# Antibody recognition of a Clostridium botulinum acetyltransferase

A surface that mixes exposed backbone, acidic side chains and hydrophobic patches poses a problem of compensation: a binder must cover the nonpolar parts while replacing the water it strips from the polar ones. Such a site, on a GNAT family acetyltransferase from Clostridium botulinum, was the target for an antibody Fv. Every structure and outcome described here was computed, and none was measured.

Target sequence: MTLAETIEFDYINTETKKLFNDFDCGHEGINNFLFQKAEEFDKLGFGVTHLAIDTNKNKIVGFYTLRNSSLLYNLNSNNTIQNFGIRGMPSVEIYMFAVDVHYHSVKYNNKYNTSDFLMLNVISNMDYVTEYSASKFLILNSVEKAINFYIRNKFLPFDKNFMKYINDDKSINIDIPHPMYRKLI

Starting Fv: VH: QVQLQESGPGLVKPSETLSLTCTVSGGIFFFDRLSWIRQPPGKGLEWIGYIKHLGVTIYNPSLKSRVTISVDTAKNQFSLNLNSVTAADTAVYYCARGSPPPGSTKTLKWAMDVWGQGTPVTVSS VL: DIVMTQSPLSLPVTPGEPASMSCRSSQSVLKLLGRTFLDWYLQKPGQSPQLLIYLVSNRASGVSDRFSGSGSGTNFTLKISRVEAEDVGVYYCMQRDLTTITFGPGTKVDIK

A model of the two together, with the target as the first chain:
Amino acid sequence: MTLAETIEFDYINTETKKLFNDFDCGHEGINNFLFQKAEEFDKLGFGVTHLAIDTNKNKIVGFYTLRNSSLLYNLNSNNTIQNFGIRGMPSVEIYMFAVDVHYHSVKYNNKYNTSDFLMLNVISNMDYVTEYSASKFLILNSVEKAINFYIRNKFLPFDKNFMKYINDDKSINIDIPHPMYRKLI
Amino acid sequence: QVQLQESGPGLVKPSETLSLTCTVSGGIFFFDRLSWIRQPPGKGLEWIGYIKHLGVTIYNPSLKSRVTISVDTAKNQFSLNLNSVTAADTAVYYCARGSPPPGSTKTLKWAMDVWGQGTPVTVSS
Amino acid sequence: DIVMTQSPLSLPVTPGEPASMSCRSSQSVLKLLGRTFLDWYLQKPGQSPQLLIYLVSNRASGVSDRFSGSGSGTNFTLKISRVEAEDVGVYYCMQRDLTTITFGPGTKVDIK
């Protein structure tokens, strides 16, 4: 069976937590977020974690955590919207995004790597979000080695008009964060 | 309200290809699972296969060598091709959709909750 | 391959009384992450099948609480607490594993 035939999505619950022990994305801070923090993060309303599961191997393929956010943007340099200055642009943040090391080279199908498929799952969720609430940007802080992955998934680095303050996850601070965005509209 | 409607020829000659199309009012979404099921006269239901996100297909092993299911999201349609038909392929053919609840991506909970009306197909000389 | 069987194949019923039917599989129905992948469908005369129960015991939207499902492993039961005339039709159980979907042969429910 291929991964495409067996991959399924779920949230954190009593059954899916049983799979956490075997997960390793290659980054200890991100692993520890899943093991120690993600359930409470979800319960407190700080972010919703989505689990991708290989139902044939009973193993977490990857996960991502989404939350609402606001991207500060300097409208003065663009000026088609009159002098409002710096504004919060409604956004969704990918707070965490990780694929287990055993799936880094695994293809979902003949067209997509596993990580690209998980990103398409994020994008497809945004179709629901944008239907019910204004969401102009999808935003994240990338580690350096993941920048090319996000670029091929149509993310761009912040330019001079993008002013999101550093809200780095202190548990994952071994790299300088690289803020990136993708237009949803 | 999502509605499914099958269309295609009601009569197909032996050895030819049966081609059916299902139109999904309200659109086809990434998390949908789109199935074809058939029911021979006086018999029970037989699952043919389904297609899901990114064109992934899963087919009934007894039919796999003859079946192709495809989707055209721009037209809100998915299709069935069954090659080399015989009289044994005479049946009512249904399309069906399984979707997670709105606002959920829990694909483990899907079931076929919306069905088309069915279209009778006869394989005869 | 999983073989699904249902009993009885024909179930005459009296309105107002309870009814019960069984579904059996030749091997355990797939269970993943606490969920058993066994569904029930009703096909009323002249109509398409409609989803009745999913994942053993969950009623589909709009389905009367007169219907309940239970079971595990290879044995599953559908119950109607009080039969009504509109319950006439063929009831199919269906298993879904990682590679196939298999329907049972159906239980035909009819008024005596």
């Amino acid at each position: 069976m291929t991964l495409a035939e067996t991959i399924e999505f779920d949230y954190i619950n009593t059954e899916t937590k049983k799979l956490f022990n075997d997960f390793d994305c290659g980054h200890e801070g991100i692993n520890n977020f899943l093991f120690q923090k993600a359930e409470e993060f979800d319960k407190l309303g700080f972010g919703v974690t989505h689990l991708a599961i290989d139902t044939n191997k009973n193993k977490i393929v990857g996960f991502y955590t989404l939350r609402n956010s606001s991207l500060l943007y300097n409208l003065n340099s663009n000026n088609t919207i009159q002098n409002f200055g710096i504004r919060g642009m409604p956004s969704v943040e990918i707070y965490m995004f990780a694929v287990d090391v055993h799936y880094h080279s695994v293809k979902y199908n003949n067209k997509y790597n596993t990580s690209d498929f998980l990103m398409l799952n994020v994008i497809s969720n945004m179709d629901y979000v944008t239907e019910y609430s204004a969401s102009k940007f999808l935003i994240l802080n990338s580690v350096e080695k993941a920048i090319n992955f996000y670029i091929r998934n149509k993310f761009l680095p912040f330019d001079k008009n993008f002013m999101k303050y550093i809200n780095d996850d202190k548990s994952i601070n071994i790299d300088i964060p690289h803020p990136m965005y993708r237009k949803l509209i | 309200q999502v509605q499914l409607q099958e269309s295609g020829p009601g009569l197909v000659k032996p050895s030819e290809t049966l081609s059916l199309t299902c139109t999904v009012s309200g659109g086809i979404f990434f998390f949908d699972r789109l199935s074809w099921i058939r029911q021979p006269p006086g018999k029970g239901l037989e699952w043919i296969g389904y297609i899901k996100h990114l064109g992934v297909t899963i087919y009934n092993p007894s039919l796999k060598s003859r079946v192709t299911i495809s989707v055209d999201t721009a037209k809100n349609q998915f299709s069935l091709n069954l090659n080399s038909v015989t009289a044994a392929d005479t049946a009512v053919y249904y399309c069906a959709r399984g979707s997670p609840p709105p606002g959920s991506t829990k694909t483990l909970k899907w079931a076929m909750d919306v069905w088309g009306q069915g279209t009778p197909v006869t394989v005869s000389s | 391959d999983i073989v699904m069987t249902q009993s009885p194949l024909s179930l005459p019923v009296t309105p107002g009384e309870p009814a019960s039917m069984s579904c059996r599989s030749s091997q355990s129905v797939l269970k993943l992450l606490g969920r058993t992948f066994l569904d029930w469908y009703l096909q009323k005369p002249g109509q398409s099948p409609q989803l009745l129960i999913y994942l053993v015991s969950n009623r589909a939207s709009g389905v009367s609480d007169r219907f309940s499902g239970s079971g595990s492993g290879t044995n599953f039961t559908l119950k109607i607490s009080r039969v009504e005339a509109e319950d006439v039709g063929v009831y199919y159980c269906m298993q879904r594993d990682l590679t196939t979907i298999t329907f049972g042969p159906g239980t035909k429910v009819d008024i005596k």

Binder residues are marked HC (heavy chain) or LC (light chain), and residues without a prefix belong to the target. Numbering runs sequentially along each chain rather than by an antibody scheme.

In the starting model, the third HC loop lay against the strand containing E8, F9 and D10. The first two HC loops met the helix running from F117 to Y128, with the second also reaching A4, E5 and Y108. The LC covered M1, the region around T55 and a helical patch formed by E15, T16 and L19. Each mutant was made from, and compared with, the best design so far, called the working design.

## The LC contacts and the first and third HC loops

As a result of LC T99V, predicted affinity was neither gained nor lost. Threonine in the third LC loop rested against M1, and valine, which has nearly the same shape, did likewise, suggesting that the hydroxyl added little. Elsewhere, a hydrogen bond from the HC H53 backbone to Y108 disappeared. The mutation was not kept.

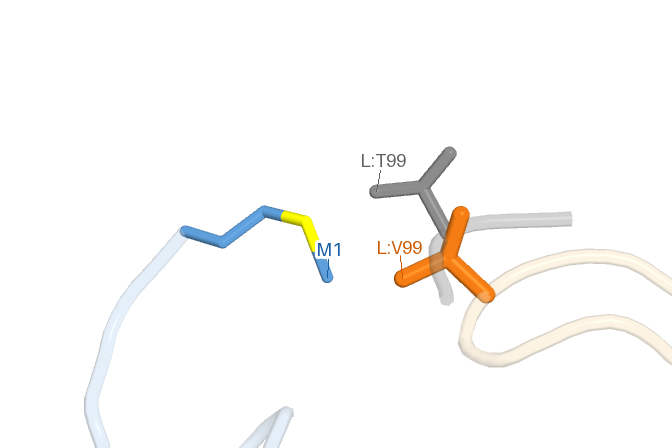
LC T99V beside M1, with the old side chain in gray, the new one in orange and the target in blue. The close-ups each come from a single predicted structure, whose polar contacts are dashed; some don't hold up in repeat predictions, and the text doesn't count them.

Per the model, HC A111R probably enhanced recognition of the target, and this mutant became the working design. Neither alanine nor arginine at this position in the third HC loop made a lasting contact with the target, and the HC H53 backbone bond to Y108 was again lost. The contacts did not explain the gain.

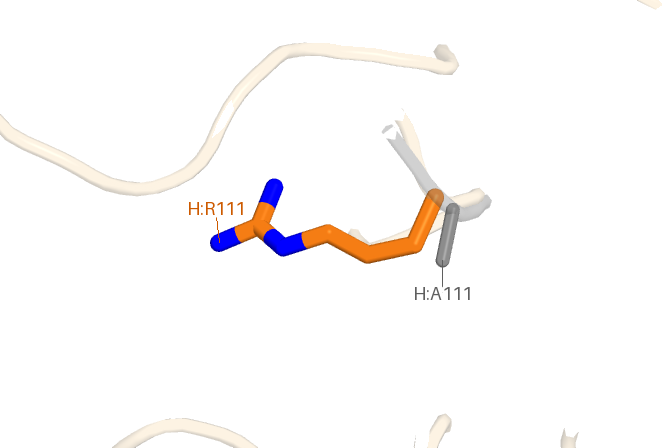
HC A111R, with no target residue near enough to be drawn.

With HC F31Q, predicted affinity was maintained. In the first HC loop, phenylalanine had lain against S124, N125 and Y128, whereas glutamine touched Y128 and hydrogen-bonded to it. HC T105 lost its bond to N125 and its contact with Y128. The new polar interaction may have offset these losses, and the working design stayed as it was.

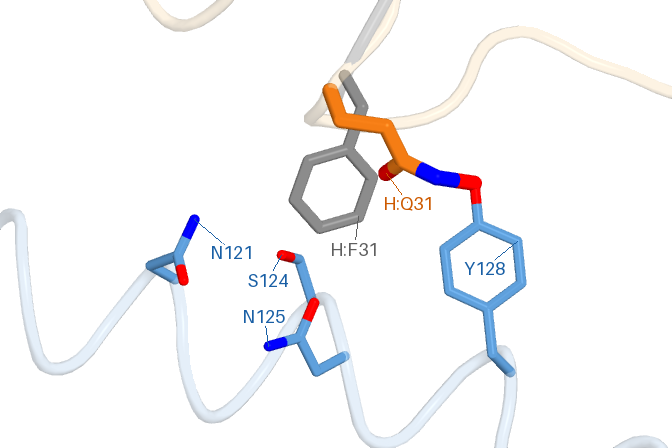
HC F31Q with N121, S124, N125 and Y128.

In silico, the affinity of the LC L32M mutant was on par with that of the working design. Leucine and methionine both leaned on T55 from the first LC loop, so one medium-sized nonpolar side chain appeared to serve as well as the other. Leucine was retained.

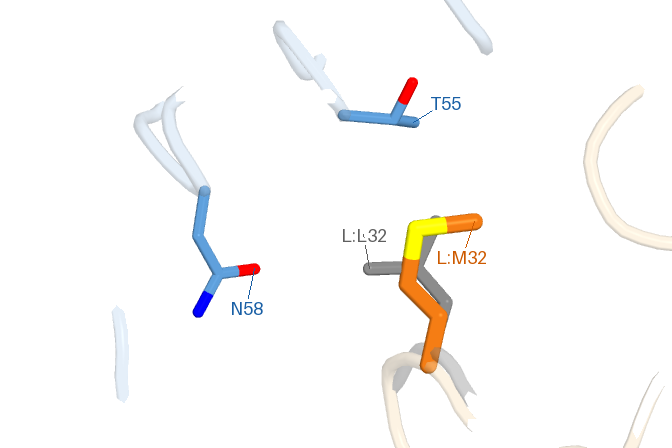
LC L32M near T55 and N58.

## The target strand and its flanks

As a result of HC T107S, predicted affinity fell, and the mutation was discarded. Threonine in the third HC loop hydrogen-bonded to E8 and to the backbone of F9, while its own backbone also paired with F9. Serine preserved all of these bonds, so they could not account for the decline. The branched threonine side chain may have helped hold the loop in a shape suited to strand pairing.

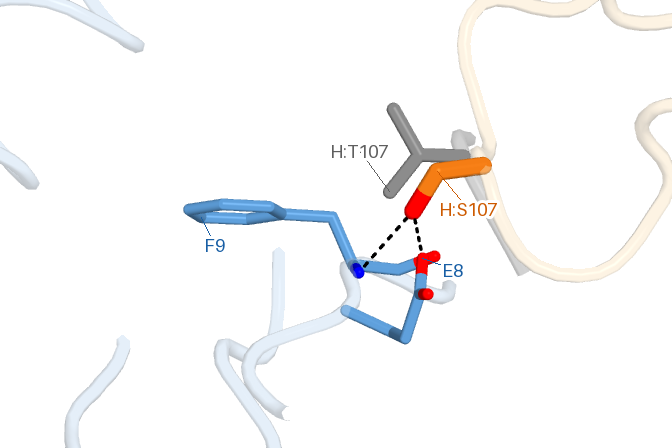
HC T107S alongside E8 and F9.

Per the model, HC T105S probably left recognition intact. Threonine had hydrogen-bonded to N125 and nestled against N125 and Y128, while serine bonded to H50 instead. The same loss of a methyl group was thus tolerated just two residues away, perhaps because the hydroxyl found another partner. The working design kept threonine.

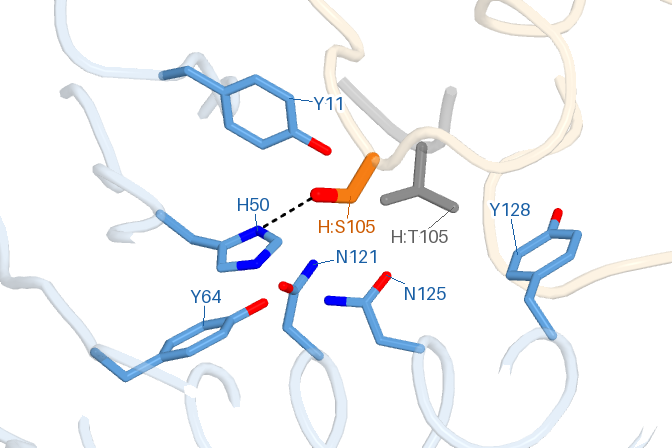
HC T105S among Y11, H50, Y64, N121, N125 and Y128.

With HC L54K + HC K106F, predicted affinity worsened sharply. HC L54 had sat among Y108, Y112 and L120, and HC K106 had stretched along F9, D10, Y11 and H50, hydrogen-bonding to the histidine. The mutant could not be placed reliably on the target and was dropped. Burying a lysine among aromatic and aliphatic groups was a plausible penalty, but the effects of the two mutations could not be separated.

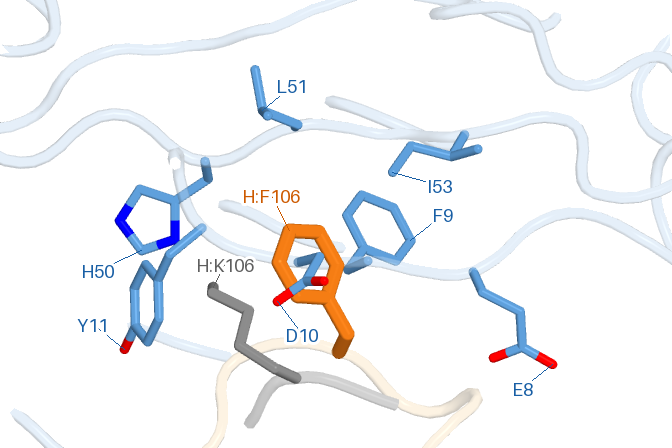
HC K106F, with the mutant superimposed on the earlier design's pose, near E8, F9, D10, Y11 and H50.

In silico, the affinity of the HC L108E mutant fell far below that of the working design, and leucine stayed. It had lain across E8 and D10 while pairing its backbone with F9. Glutamate held no persistent contact, HC T105 let go of N125, and HC V56 parted from Y108. A carboxylate placed between two acidic residues was probably repelled, disturbing the interface well beyond the mutation.

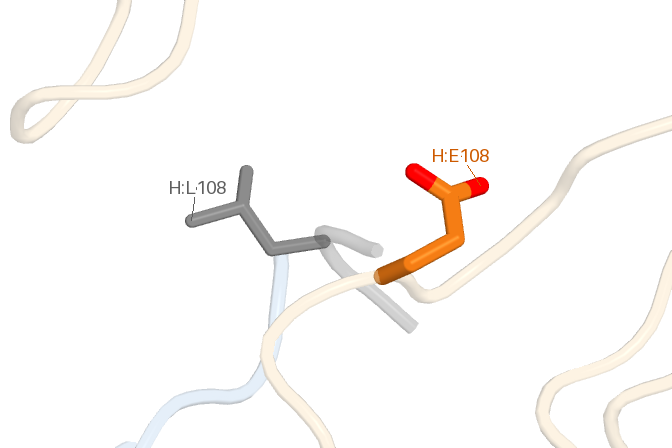
HC L108E, with the old binder superimposed on the new pose and no target residue near enough to be drawn.

As a result of HC K52H, much predicted affinity was lost, and the mutation was rejected. From the second HC loop, lysine had donated hydrogen bonds to the backbone of A4 and E5. With histidine, the model found no trustworthy binding arrangement. Being shorter and mostly neutral, histidine probably could not replace an ammonium group reaching toward carbonyl oxygens.

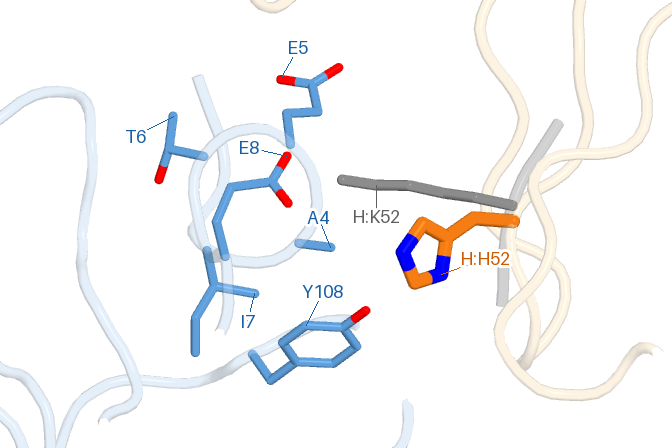
HC K52H with the segment from A4 to E8 and with Y108.

## The helix face and the salt bridges

Per the model, HC F31H probably preserved recognition, and it was not carried forward. Histidine exchanged the phenyl ring's contacts with S124, N125 and Y128 for a hydrogen bond to N121. HC T105 lost its bond to N125, and HC K106 lost both its bond to H50 and its contact with F9. Together with the glutamine mutant, this suggested that the position could be served by either packing or hydrogen bonding.

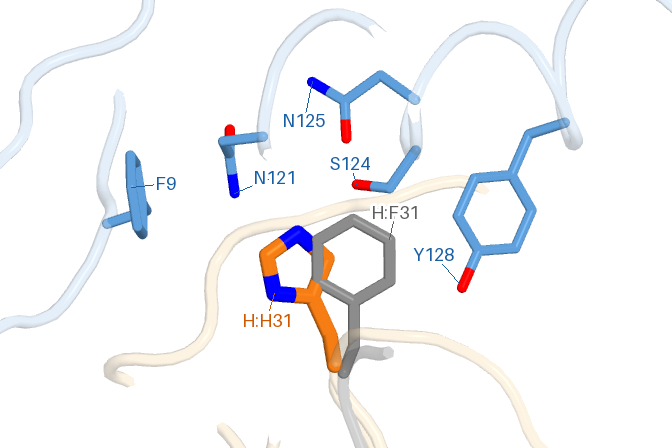
HC F31H with F9, N121, S124, N125 and Y128.

With HC F30E + LC R35L, computed affinity worsened greatly, and neither mutation was kept. HC F30 had covered F117, L120 and S124, whereas glutamate only grazed S124. In the first LC loop, arginine had formed a salt bridge with D10, and leucine found no stable partner. A hydrophobic contact and an ion pair vanished together, so either loss, or both, could have been responsible.

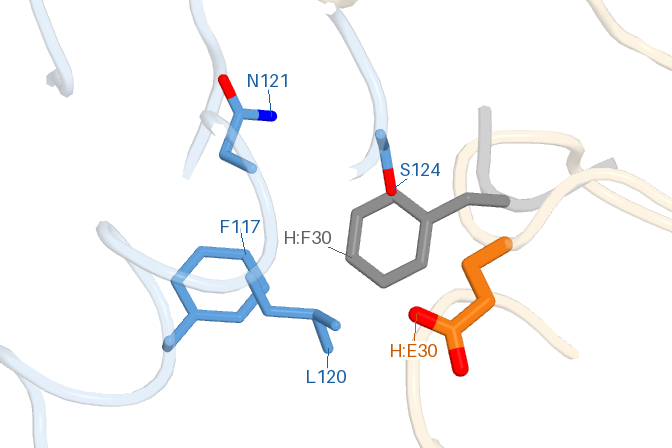
HC F30E facing F117, L120, N121 and S124.

In silico, the affinity of the HC R33E + HC L54M mutant declined relative to the working design, which was retained. The salt bridge from HC R33 to E8 gave way to two negative charges close together. Methionine kept leucine's contacts with Y108, Y112 and L120 and added F117. Packing along the first HC loop also shifted: HC F29 reached Y128, HC F30 left L120, and HC F31 left S124 and Y128. Charge repulsion seemed the likelier cause, although neither mutation was tested alone.

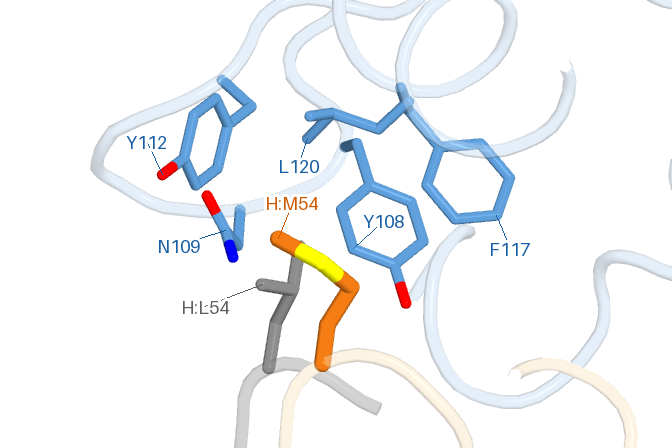
HC L54M among Y108, N109, Y112, F117 and L120.

## The T55 loop and the N-terminal helix

As a result of LC L32F, predicted affinity neither rose nor fell. Leucine had touched only T55, while the larger ring also reached I53 and N58. The broader contact brought no evident benefit, consistent with a site that accepted several nonpolar shapes. Leucine again remained in place.

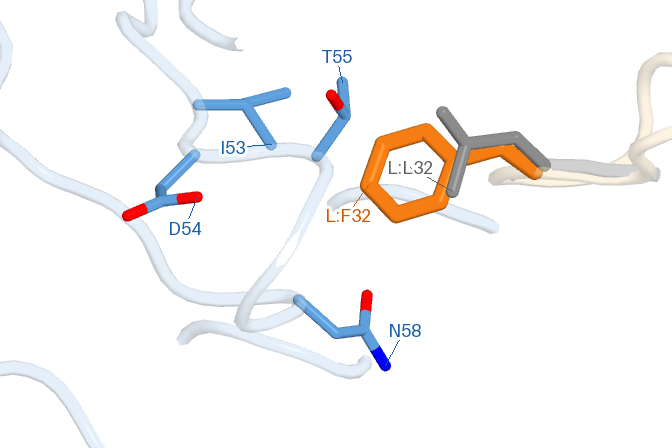
LC L32F beside I53, D54, T55 and N58.

Per the model, HC V56T probably enhanced recognition by a wide margin, and it joined HC A111R in the working design. Valine in the second HC loop had touched A4 and Y108, whereas threonine settled against A4 and E5. HC K52 gained a salt bridge with E8, while HC H53 gave up its hydrogen bond to Y108 and its contacts with Y108 and F117. Replacing a methyl with a hydroxyl may have favored a loop position nearer the polar N-terminal segment, although threonine itself showed no hydrogen bond to the target.

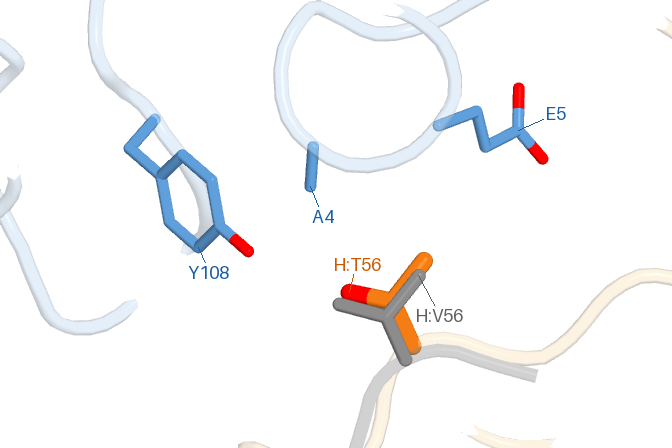
HC V56T with A4, E5 and Y108.

## The helix from F117 to Y128 and the neighboring strand

With HC F30V, predicted affinity worsened, so phenylalanine was kept. Its ring had spanned F117, L120, N121 and S124, but valine reached only S124. HC F31 also lost contact with S124, and the salt bridge between HC K52 and E8 disappeared. Nonpolar character alone seemed insufficient here without the size to reach across the helix face.

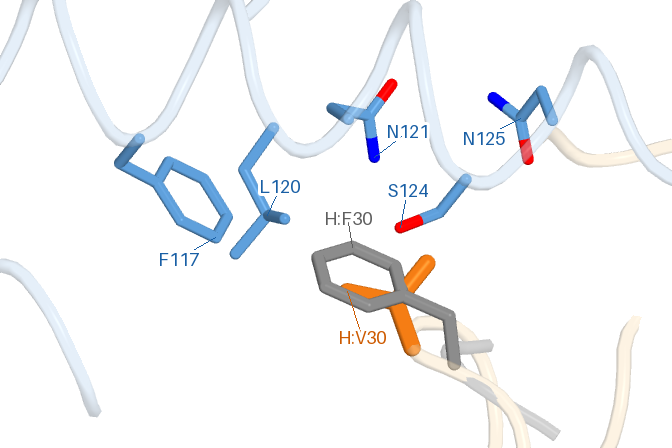
HC F30V facing F117, L120, N121, S124 and N125.

In silico, the affinity of the HC I28Y + HC K106A mutant improved over that of the working design, and both mutations were adopted. Isoleucine in the first HC loop had made no sustained contact, whereas tyrosine lay against D127 and Y128. Alanine kept the contact with Y11 but surrendered lysine's interactions with F9, D10 and H50. The HC T105 backbone gained a hydrogen bond to Y11, and HC F30 lost contact with F117. Tyrosine may have extended the interface, and alanine may have let its loop settle differently, but neither could be credited alone.

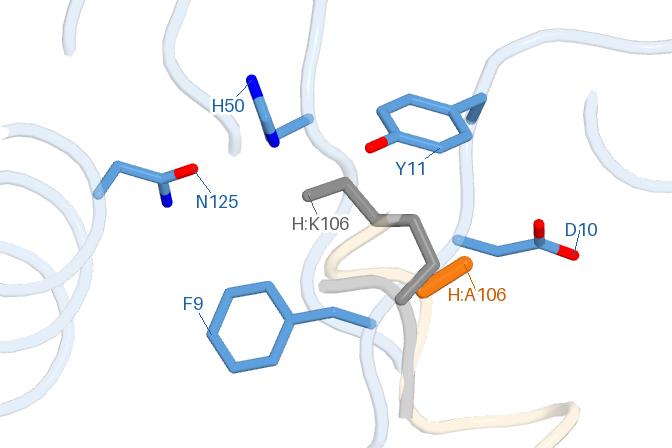
HC K106A with F9, D10, Y11, H50 and N125.

## The interface as a whole

The best design carried HC I28Y + HC V56T + HC K106A + HC A111R, with the LC unchanged. It was predicted to bind far better than the starting Fv, and its interface was modelled with confidence.

Final Fv: VH: QVQLQESGPGLVKPSETLSLTCTVSGGYFFFDRLSWIRQPPGKGLEWIGYIKHLGTTIYNPSLKSRVTISVDTAKNQFSLNLNSVTAADTAVYYCARGSPPPGSTATLKWRMDVWGQGTPVTVSS VL: DIVMTQSPLSLPVTPGEPASMSCRSSQSVLKLLGRTFLDWYLQKPGQSPQLLIYLVSNRASGVSDRFSGSGSGTNFTLKISRVEAEDVGVYYCMQRDLTTITFGPGTKVDIK

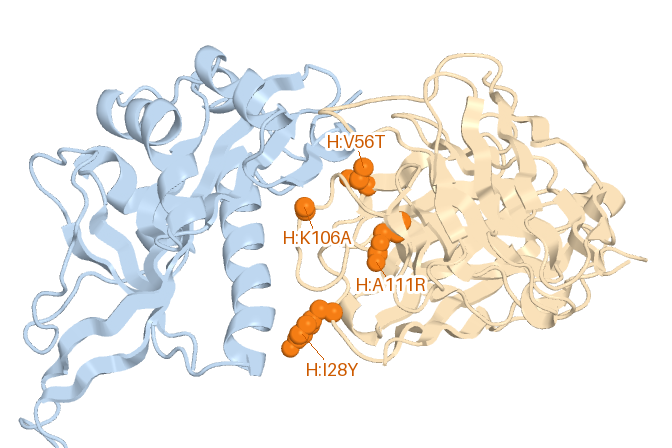
The whole final complex, with the target in pale blue, the binder in pale orange and the side chains that differ from the start as orange spheres.

Along the target strand, the predictions favored backbone pairing with F9 through HC T107 and HC L108, with threonine preferred to serine and leucine strongly preferred to glutamate. They also favored positive partners for the strand's acids: HC R33 and HC K52 at E8, and LC R35 at D10. The lysine additionally bonded to the backbone of A4 and E5, while the evidence for both arginines came only from double mutants.

On the hydrophobic surface, the favored designs had a large aromatic residue at HC 30 and a nonpolar one at HC 54. Beside A4 and E5, a small polar threonine suited HC 56. Tyrosine at HC 28 and alanine at HC 106 were favored as a pair, and arginine at HC 111 helped for no visible reason. HC 31, HC 105, LC 32 and LC 99 tolerated the substitutions tried.

The predictions argued against placing carboxylates beside E8 or D10, replacing HC K52 with histidine, or shrinking HC F30. Less directly, they also argued against introducing charge into the patch around F117 and L120.